Engineer: The target is a DUF7674 domain-containing protein.

Target sequence: MDPVVALYQSVKEKFPALSVRADAFHKTRWEDMLDIGAEYAWFEALADALNDEMRRGIPYQTHKALFEYIAGAYTAGSTAVKQCIDVSFVENLFWQIPSERCAPYWKAVPSAIKELYLDFHHREP

Starting nanobody, with both chains numbered sequentially: QVQLVESGGALVQPGGSLRLSCAASGFTVSRNHSRWYRQAPGKEREWVAGMLPIGGFTSYEDSVKGRFTISRDDARNTVYLQMNSLKPEDTAVYYCNVFGQTEYWGQGTQVTVSS

In silico complex, binder last:
């Protein structure tokens, strides 16, 4: 099994409520345009869902287990998993979120996620 | 300055081939989704091909599958559309689209397939 598809399935199994929200964002982004690789692009939608949670004032503690799971998958993962987490998930995290909504998450996310974000954006959110 | 510039559109006979190029400046193509769209006279703009930033995945509208190939040259920061076995129905203005957090469009390049 493709290790990115395996990660996709495990996140949906372990975090079903958030994943349902990510599915809605994924459908909005892509509609009919993706046949193959949809699981890779879905991690952008997972970031969208978490950004929306931040906008709504949901505390980091609600999603701590997800962030730790993704950081662990990054550390242990294949090149494909690392690239997917970097490019699809972390690059899109905190997009257009007010600083006061970002700050509690930014302080608390695992260091692997912070490092990926800073390597790409060259600034804190 | 952020720019996408398409080139390669031409008049060709049916059965011919063209390669369209889309050169990007001011941002990195390989971190974003790459797409080609087309708009025929009197029709709405339609999606033709797409390429994910990672994994090597490409996808195509049914009428172009097997004839068109999207690709990317990361060193040149350029997206391509190789179009083979061209048909009169492929006549359109072709647009490059690159999107992620921000969406960029090119100006379009005219492809005309006519005998």
């Amino acid at each position: 099994m493709d290790p990115v598809v395996a990660l996709y399935q495990s996140v949906k199994e372990k975090f079903p409520a958030l994943s349902v929200r990510a599915d809605a964002f994924h459908k909005t982004r892509w509609e009919d345009m993706l046949d193959i690789g949809a699981e890779y692009a879905w991690f952008e939608a997972l970031a969208d869902a978490l950004n929306d949670e931040m906008r709504r004032g949901i505390p980091y503690q609600t999603h701590k287990a997800l962030f730790e799971y993704i950081a662990g998958a990054y550390t242990a993962g294949s090149t494909a998993v690392k690239q997917c987490i970097d490019v699809s998930f972390v690059e899109n995290l905190f997009w257009q979120i007010p600083s006061e909504r970002c700050a509690p998450y930014w302080k608390a996310v695992p260091s692997a996620i912070k490092e990926l974000y800073l390597d790409f954006h060259h600034r804190e959110p | 300055q952020v720019q996408l510039v398409e080139s390669g559109g031409a008049l060709v006979q049916p059965g011919g081939s063209l390669r369209l190029s889309c050169a990007a400046s001011g941002f990195t193509v390989s971190r974003n989704h790459s797409r080609w769209y087309r708009q025929a006279p009197g029709k709405e703009r339609e999606w033709v091909a797409g390429m994910l930033p990672i994994g090597g995945f490409t996808s195509y509208e049914d009428s172009v599958k097997g004839r068109f190939t999207i690709s990317r040259d990361d060193a040149r920061n350029t997206v391509y559309l190789q179009m083979n076995s061209l048909k009169p129905e492929d006549t359109a203005v072709y647009y490059c689209n690159v999107f992620g957090q921000t969406e960029y469009w090119g100006q379009g390049t005219q492809v005309t397939v006519s005998s």

Analyst: All structures, and all gains or losses in binding, are computed rather than measured.

Engineer: Suppose the binder's arginine 35 and glutamine 101 both change to tyrosine. What happens to binding?

Analyst: Predicted binding falls sharply. In the parent, our best design so far, CDR1's Arg35 rests against target Met33, while CDR3's Gln101 touches target Trp95 and hydrogen-bonds to the Glu91 backbone. The variant has no reliable pose, and neither substitution can be blamed alone.

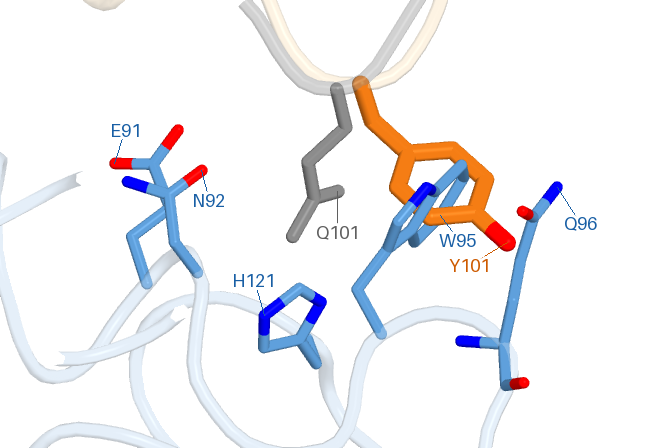
Glutamine 101 to tyrosine, overlaid on the parent's pose, with the old side chain gray, the new orange, and target residues including Glu91 and Trp95 blue. Throughout, dashed lines are the polar contacts of just the one model drawn; the text follows the consensus of the predictions, so the two can differ.

Engineer: Does arginine 31 to asparagine reduce the binder's affinity?

Analyst: Yes, predicted affinity drops steeply. This CDR1 arginine forms salt bridges with target Asp86 and Glu91 and lies against Val87 and Phe120. Short, neutral asparagine probably replaces neither its charge nor its reach, and no dependable binding mode emerges.

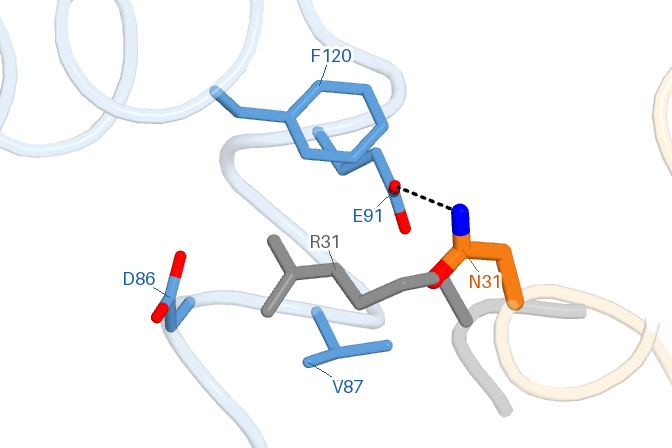
Arginine 31 to asparagine, beside target Asp86, Val87, Glu91 and Phe120.

Engineer: Would arginine 31 to serine hurt the binder's grip?

Analyst: Yes, it is expected to weaken it greatly, leaving the pose uncertain. Serine is also small and uncharged, reinforcing the inference that this acidic patch suits a long, positive side chain.

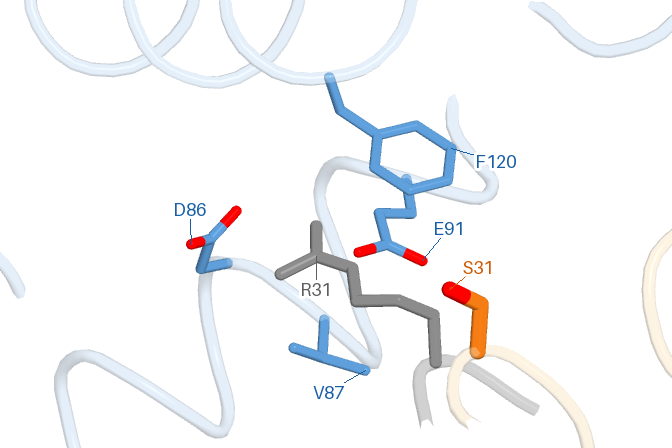
Arginine 31 to serine, beside target Asp86, Val87, Glu91 and Phe120.

Engineer: Is binding lost with arginine 35 to asparagine, isoleucine 54 to methionine and phenylalanine 57 to serine?

Analyst: Yes, modelled binding declines heavily. In the parent's CDR2, Ile54 nestles among target Tyr40, Gln83, Cys84 and Val87, and Phe57 covers target Ile36, Gly37 and Tyr40. Disturbing this largely hydrophobic packing may be costly, but the variant cannot be placed reliably.

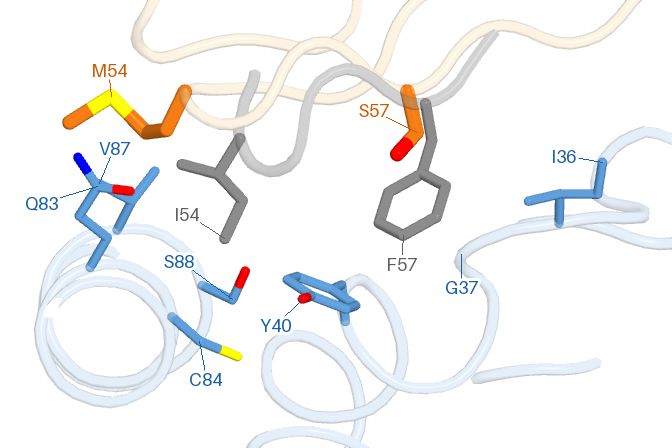
Isoleucine 54 to methionine and phenylalanine 57 to serine, overlaid on the parent's pose near target Ile36, Tyr40 and Val87.

Engineer: Which binds more tightly, the parent or a variant with isoleucine 54 to proline and glycine 100 to phenylalanine?

Analyst: The parent, by a wide predicted margin. Proline may distort CDR2 and sacrifice Ile54's packing, while phenylalanine may crowd CDR3 where Gly100 only grazes target Arg29. Without a trustworthy pose, both remain guesses.

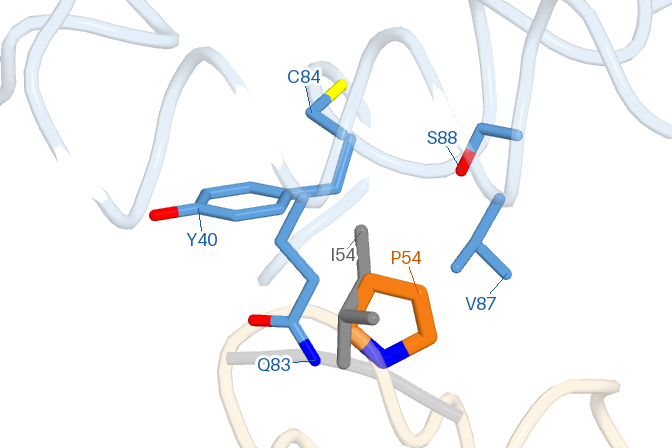
Isoleucine 54 to proline, near target Tyr40, Gln83, Cys84 and Val87.

Engineer: Would arginine 31 to serine, arginine 35 to lysine and phenylalanine 99 to leucine hurt how the binder sticks?

Analyst: Yes, they're predicted to hurt badly, with no convincing pose. Removing Arg31 is already damaging alone, so we learn little about Arg35, or about CDR3's Phe99, which leans on target Trp30.

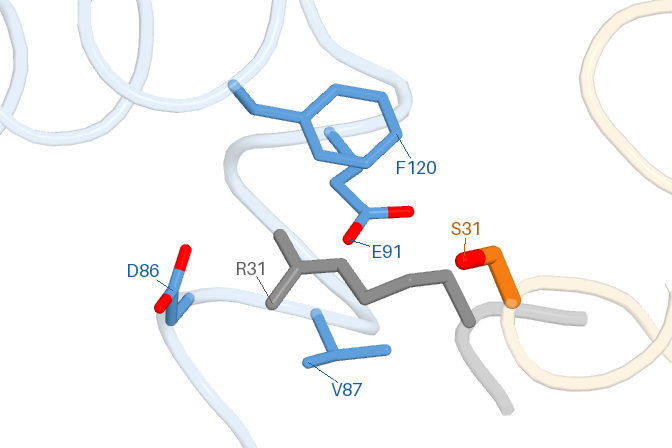
Arginine 31 to serine, with target Asp86, Val87, Glu91 and Phe120.

Engineer: What happens to binding with phenylalanine 57 to isoleucine?

Analyst: Predicted binding decreases. Isoleucine still meets target Gly37 and Tyr40 but misses Ile36, and binder Leu52 loses contact with target Gly37. The broad aromatic ring seems to cover this surface better.

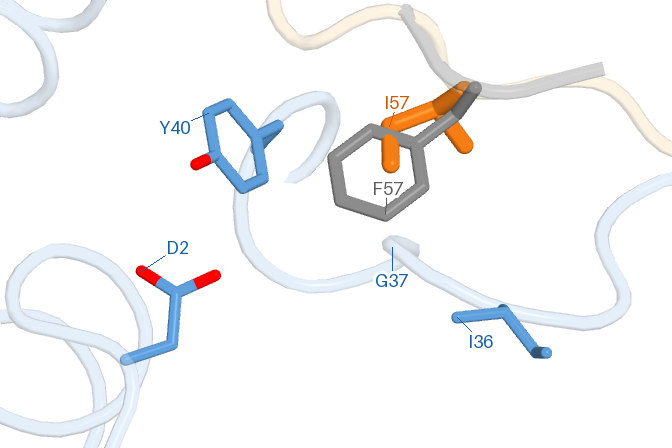
Phenylalanine 57 to isoleucine, near target Ile36, Gly37 and Tyr40.

Engineer: Do arginine 35 to lysine, proline 53 to threonine and phenylalanine 57 to leucine reduce affinity?

Analyst: Yes, computed affinity is far lower, and the pose is unresolved. The parent's CDR2 Pro53 sits against target Val87. Losing the binder's Phe57 ring may contribute again, though the effects cannot be separated.

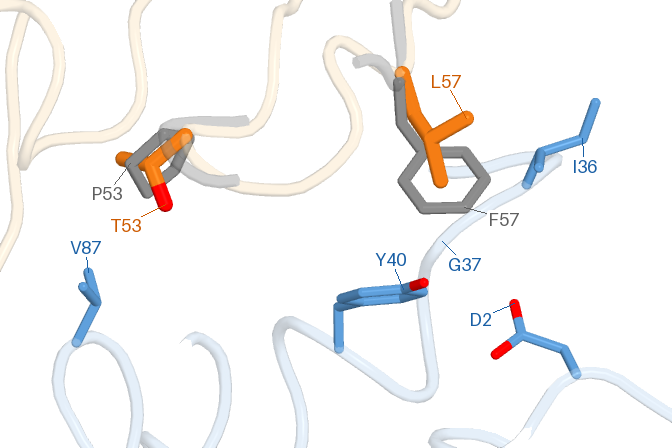
Phenylalanine 57 to leucine and proline 53 to threonine, near target Ile36, Tyr40 and Val87.

Engineer: Would glycine 100 to proline loosen the binder's grip?

Analyst: Yes, severely in the prediction, with no reliable placement. Glycine's faint contact with target Arg29 doesn't explain that. Proline restricts the backbone and lacks an amide hydrogen, so it may misshape CDR3.

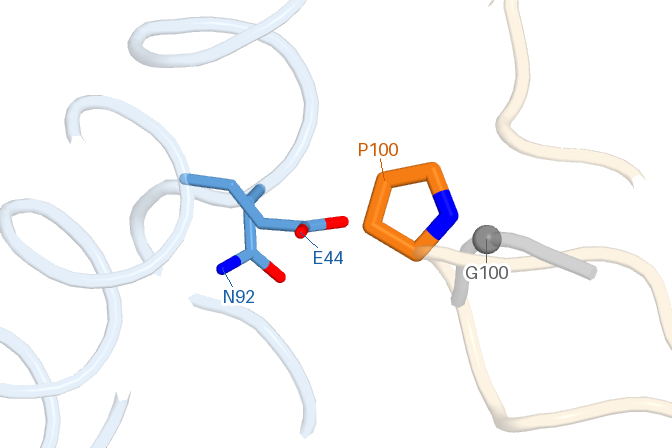
Glycine 100 to proline, near target Glu44 and Asn92.

Engineer: Is binding lost with glycine 55 to leucine?

Analyst: Yes, predicted binding declines sharply, and no clear pose remains. CDR2's Gly55 merely brushes target Tyr40, so lost contacts explain little. The loop may need glycine's small size or backbone freedom.

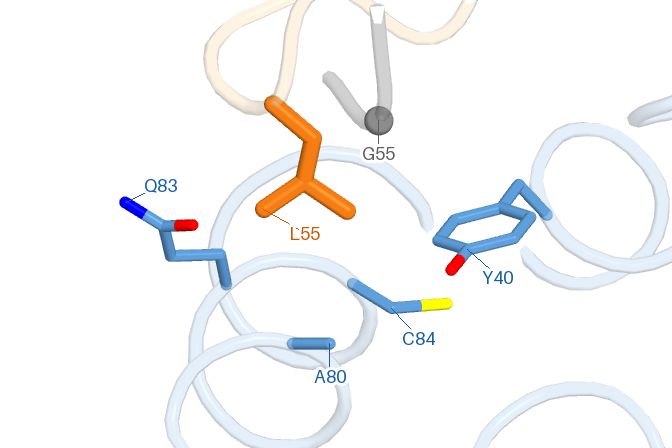
Glycine 55 to leucine, near target Tyr40, Ala80, Gln83 and Cys84.

Engineer: Compare the parent with a variant carrying proline 53 to serine, glycine 100 to serine and glutamine 101 to arginine. Which binds more tightly?

Analyst: The variant is predicted to, and it becomes the parent. Arg101 keeps the contact with target Trp95, trades glutamine's hydrogen bond to the Glu91 backbone for a salt bridge, and hydrogen-bonds to Asn92. The binder's Ser100 backbone hydrogen-bonds to target Arg29, and binder Leu52 reaches target Trp30, although Ser53 hardly meets target Val87. Charge pairing plausibly helps, but no substitution is isolated.

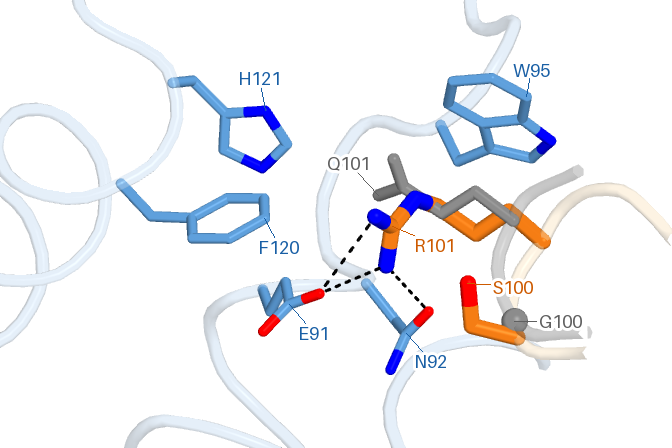
Glutamine 101 to arginine and glycine 100 to serine, near target Glu91, Asn92 and Trp95.

Engineer: Would leucine 52 to phenylalanine, phenylalanine 57 to aspartate and serine 59 to glutamate hurt how it sticks?

Analyst: Yes, they're predicted to hurt greatly, leaving no credible pose. In the parent's CDR2, Leu52 fits against target Trp30, Leu34 and Gly37, while Ser59 skims target Met33. A ring at 52 may be too bulky, and aspartate at 57 puts charge where an aromatic ring seems preferred.

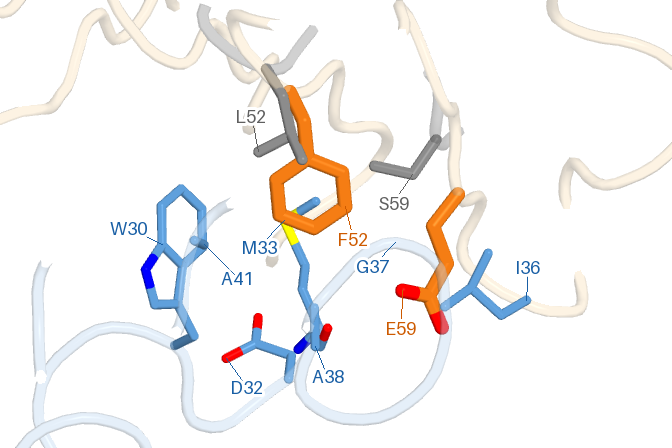
Leucine 52 to phenylalanine and serine 59 to glutamate, near target Trp30, Met33 and Gly37.

Engineer: Suppose we introduce leucine 52 to isoleucine and serine 53 to glycine. What happens?

Analyst: Predicted binding increases, and both carry forward. Ile52 meets target Trp30, Leu34 and Gly37 just as leucine does, and Gly53 has no consistent partner, giving up serine's marginal touch on target Val87. The contacts don't explain the gain; perhaps CDR2 settles more comfortably.

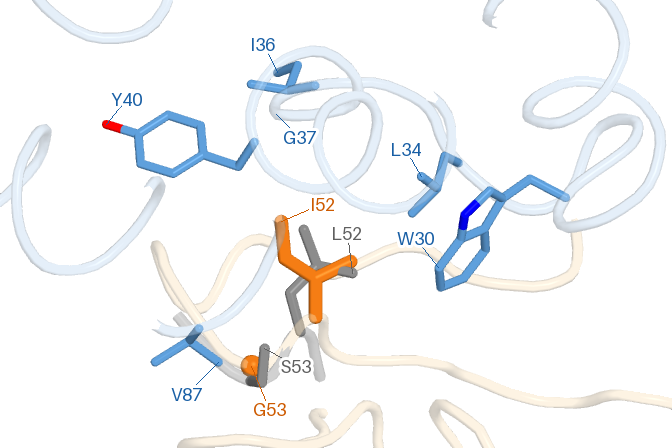
Leucine 52 to isoleucine and serine 53 to glycine, near target Trp30, Leu34, Gly37 and Val87.

Engineer: Does histidine 33 to asparagine reduce the binder's affinity?

Analyst: No, modelled affinity rises, making this the parent. Like histidine, this CDR1 asparagine touches target Trp30 and hydrogen-bonds to Glu44, though it no longer packs against that glutamate. Binder Ile52 gains target Ala41, and binder Ser59 contacts target Asp35 and hydrogen-bonds to its backbone, while Arg101 loses its hydrogen bond to target Asn92. The smaller side chain may let CDR2 sit closer.

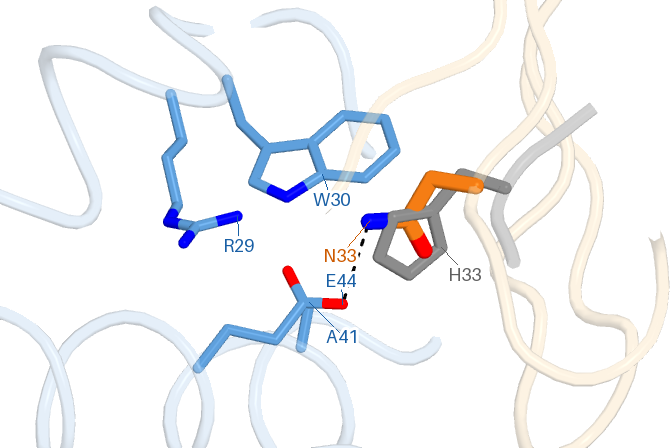
Histidine 33 to asparagine, near target Trp30, Ala41 and Glu44.

Engineer: Would phenylalanine 99 to glutamate with serine 100 to lysine hurt the grip?

Analyst: No, predicted binding holds about steady, so the parent stays. Position 99 exchanges packing against target Arg29 and Trp30 for a salt bridge with Arg29. Lys100 keeps the backbone hydrogen bond to target Arg29, adding a salt bridge with Glu91 and a hydrogen bond to the Val87 backbone. Lost packing and the cost of burying charges may offset these gains.

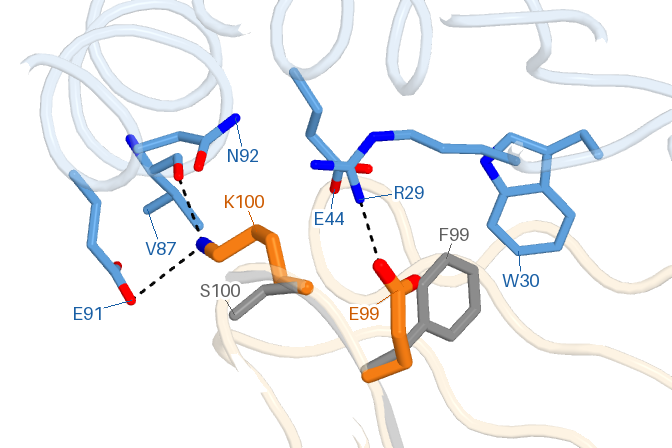
Serine 100 to lysine and phenylalanine 99 to glutamate, near target Arg29, Trp30 and Glu91.

Engineer: Is binding lost with glycine 53 to serine, isoleucine 54 to valine and phenylalanine 99 to glutamate?

Analyst: No, it's predicted to be roughly preserved, and the parent is kept. Ser53 adds a hydrogen bond to target Glu44, Val54 retains isoleucine's partners, and Glu99 again replaces aromatic packing with a salt bridge to target Arg29. Each may be tolerated, or their effects may cancel.

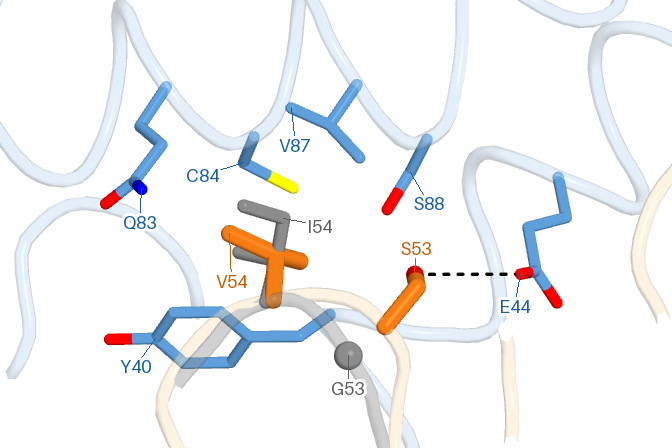
Isoleucine 54 to valine and glycine 53 to serine, near target Tyr40, Glu44 and Val87.

Engineer: Which design is best overall?

Analyst: The one combining Asn33, Ile52, Gly53, Ser100 and Arg101, predicted to bind far better than the start.

Final sequence: QVQLVESGGALVQPGGSLRLSCAASGFTVSRNNSRWYRQAPGKEREWVAGMIGIGGFTSYEDSVKGRFTISRDDARNTVYLQMNSLKPEDTAVYYCNVFSRTEYWGQGTQVTVSS

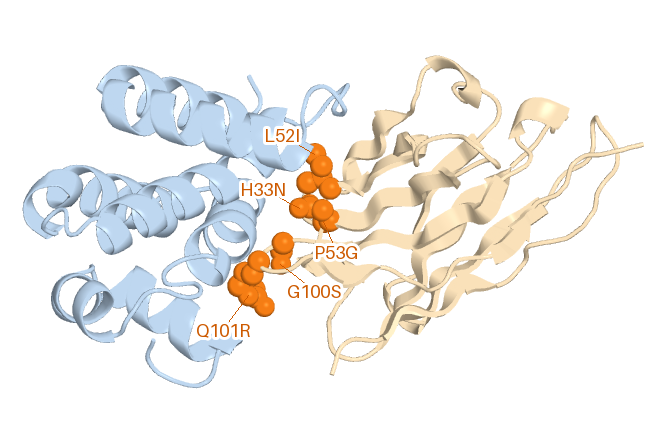
The whole final complex, with the target pale blue, the binder pale orange and side chains differing from the start as orange spheres.

Engineer: What does this target want from a binder?

Analyst: The predictions favor long, positive side chains at its acidic patch: binder Arg31 against target Asp86 and Glu91 and, less certainly, binder Arg101 beside target Glu91 and Trp95. In CDR2, they favor branched hydrophobic residues at 52 and 54 and an aromatic ring at 57, covering target Trp30, Gly37, Tyr40 and Val87. A compact hydrogen-bonding residue at 33 suits target Glu44, while 99 appears to accept either phenylalanine or glutamate beside target Arg29.

They argue against short, neutral residues at 31, leucine at 55, isoleucine at 57 and proline at 100. Keeping binder Arg35, which ends up against target Trp30 and the Arg29 backbone, looks prudent, though no variant changes it alone.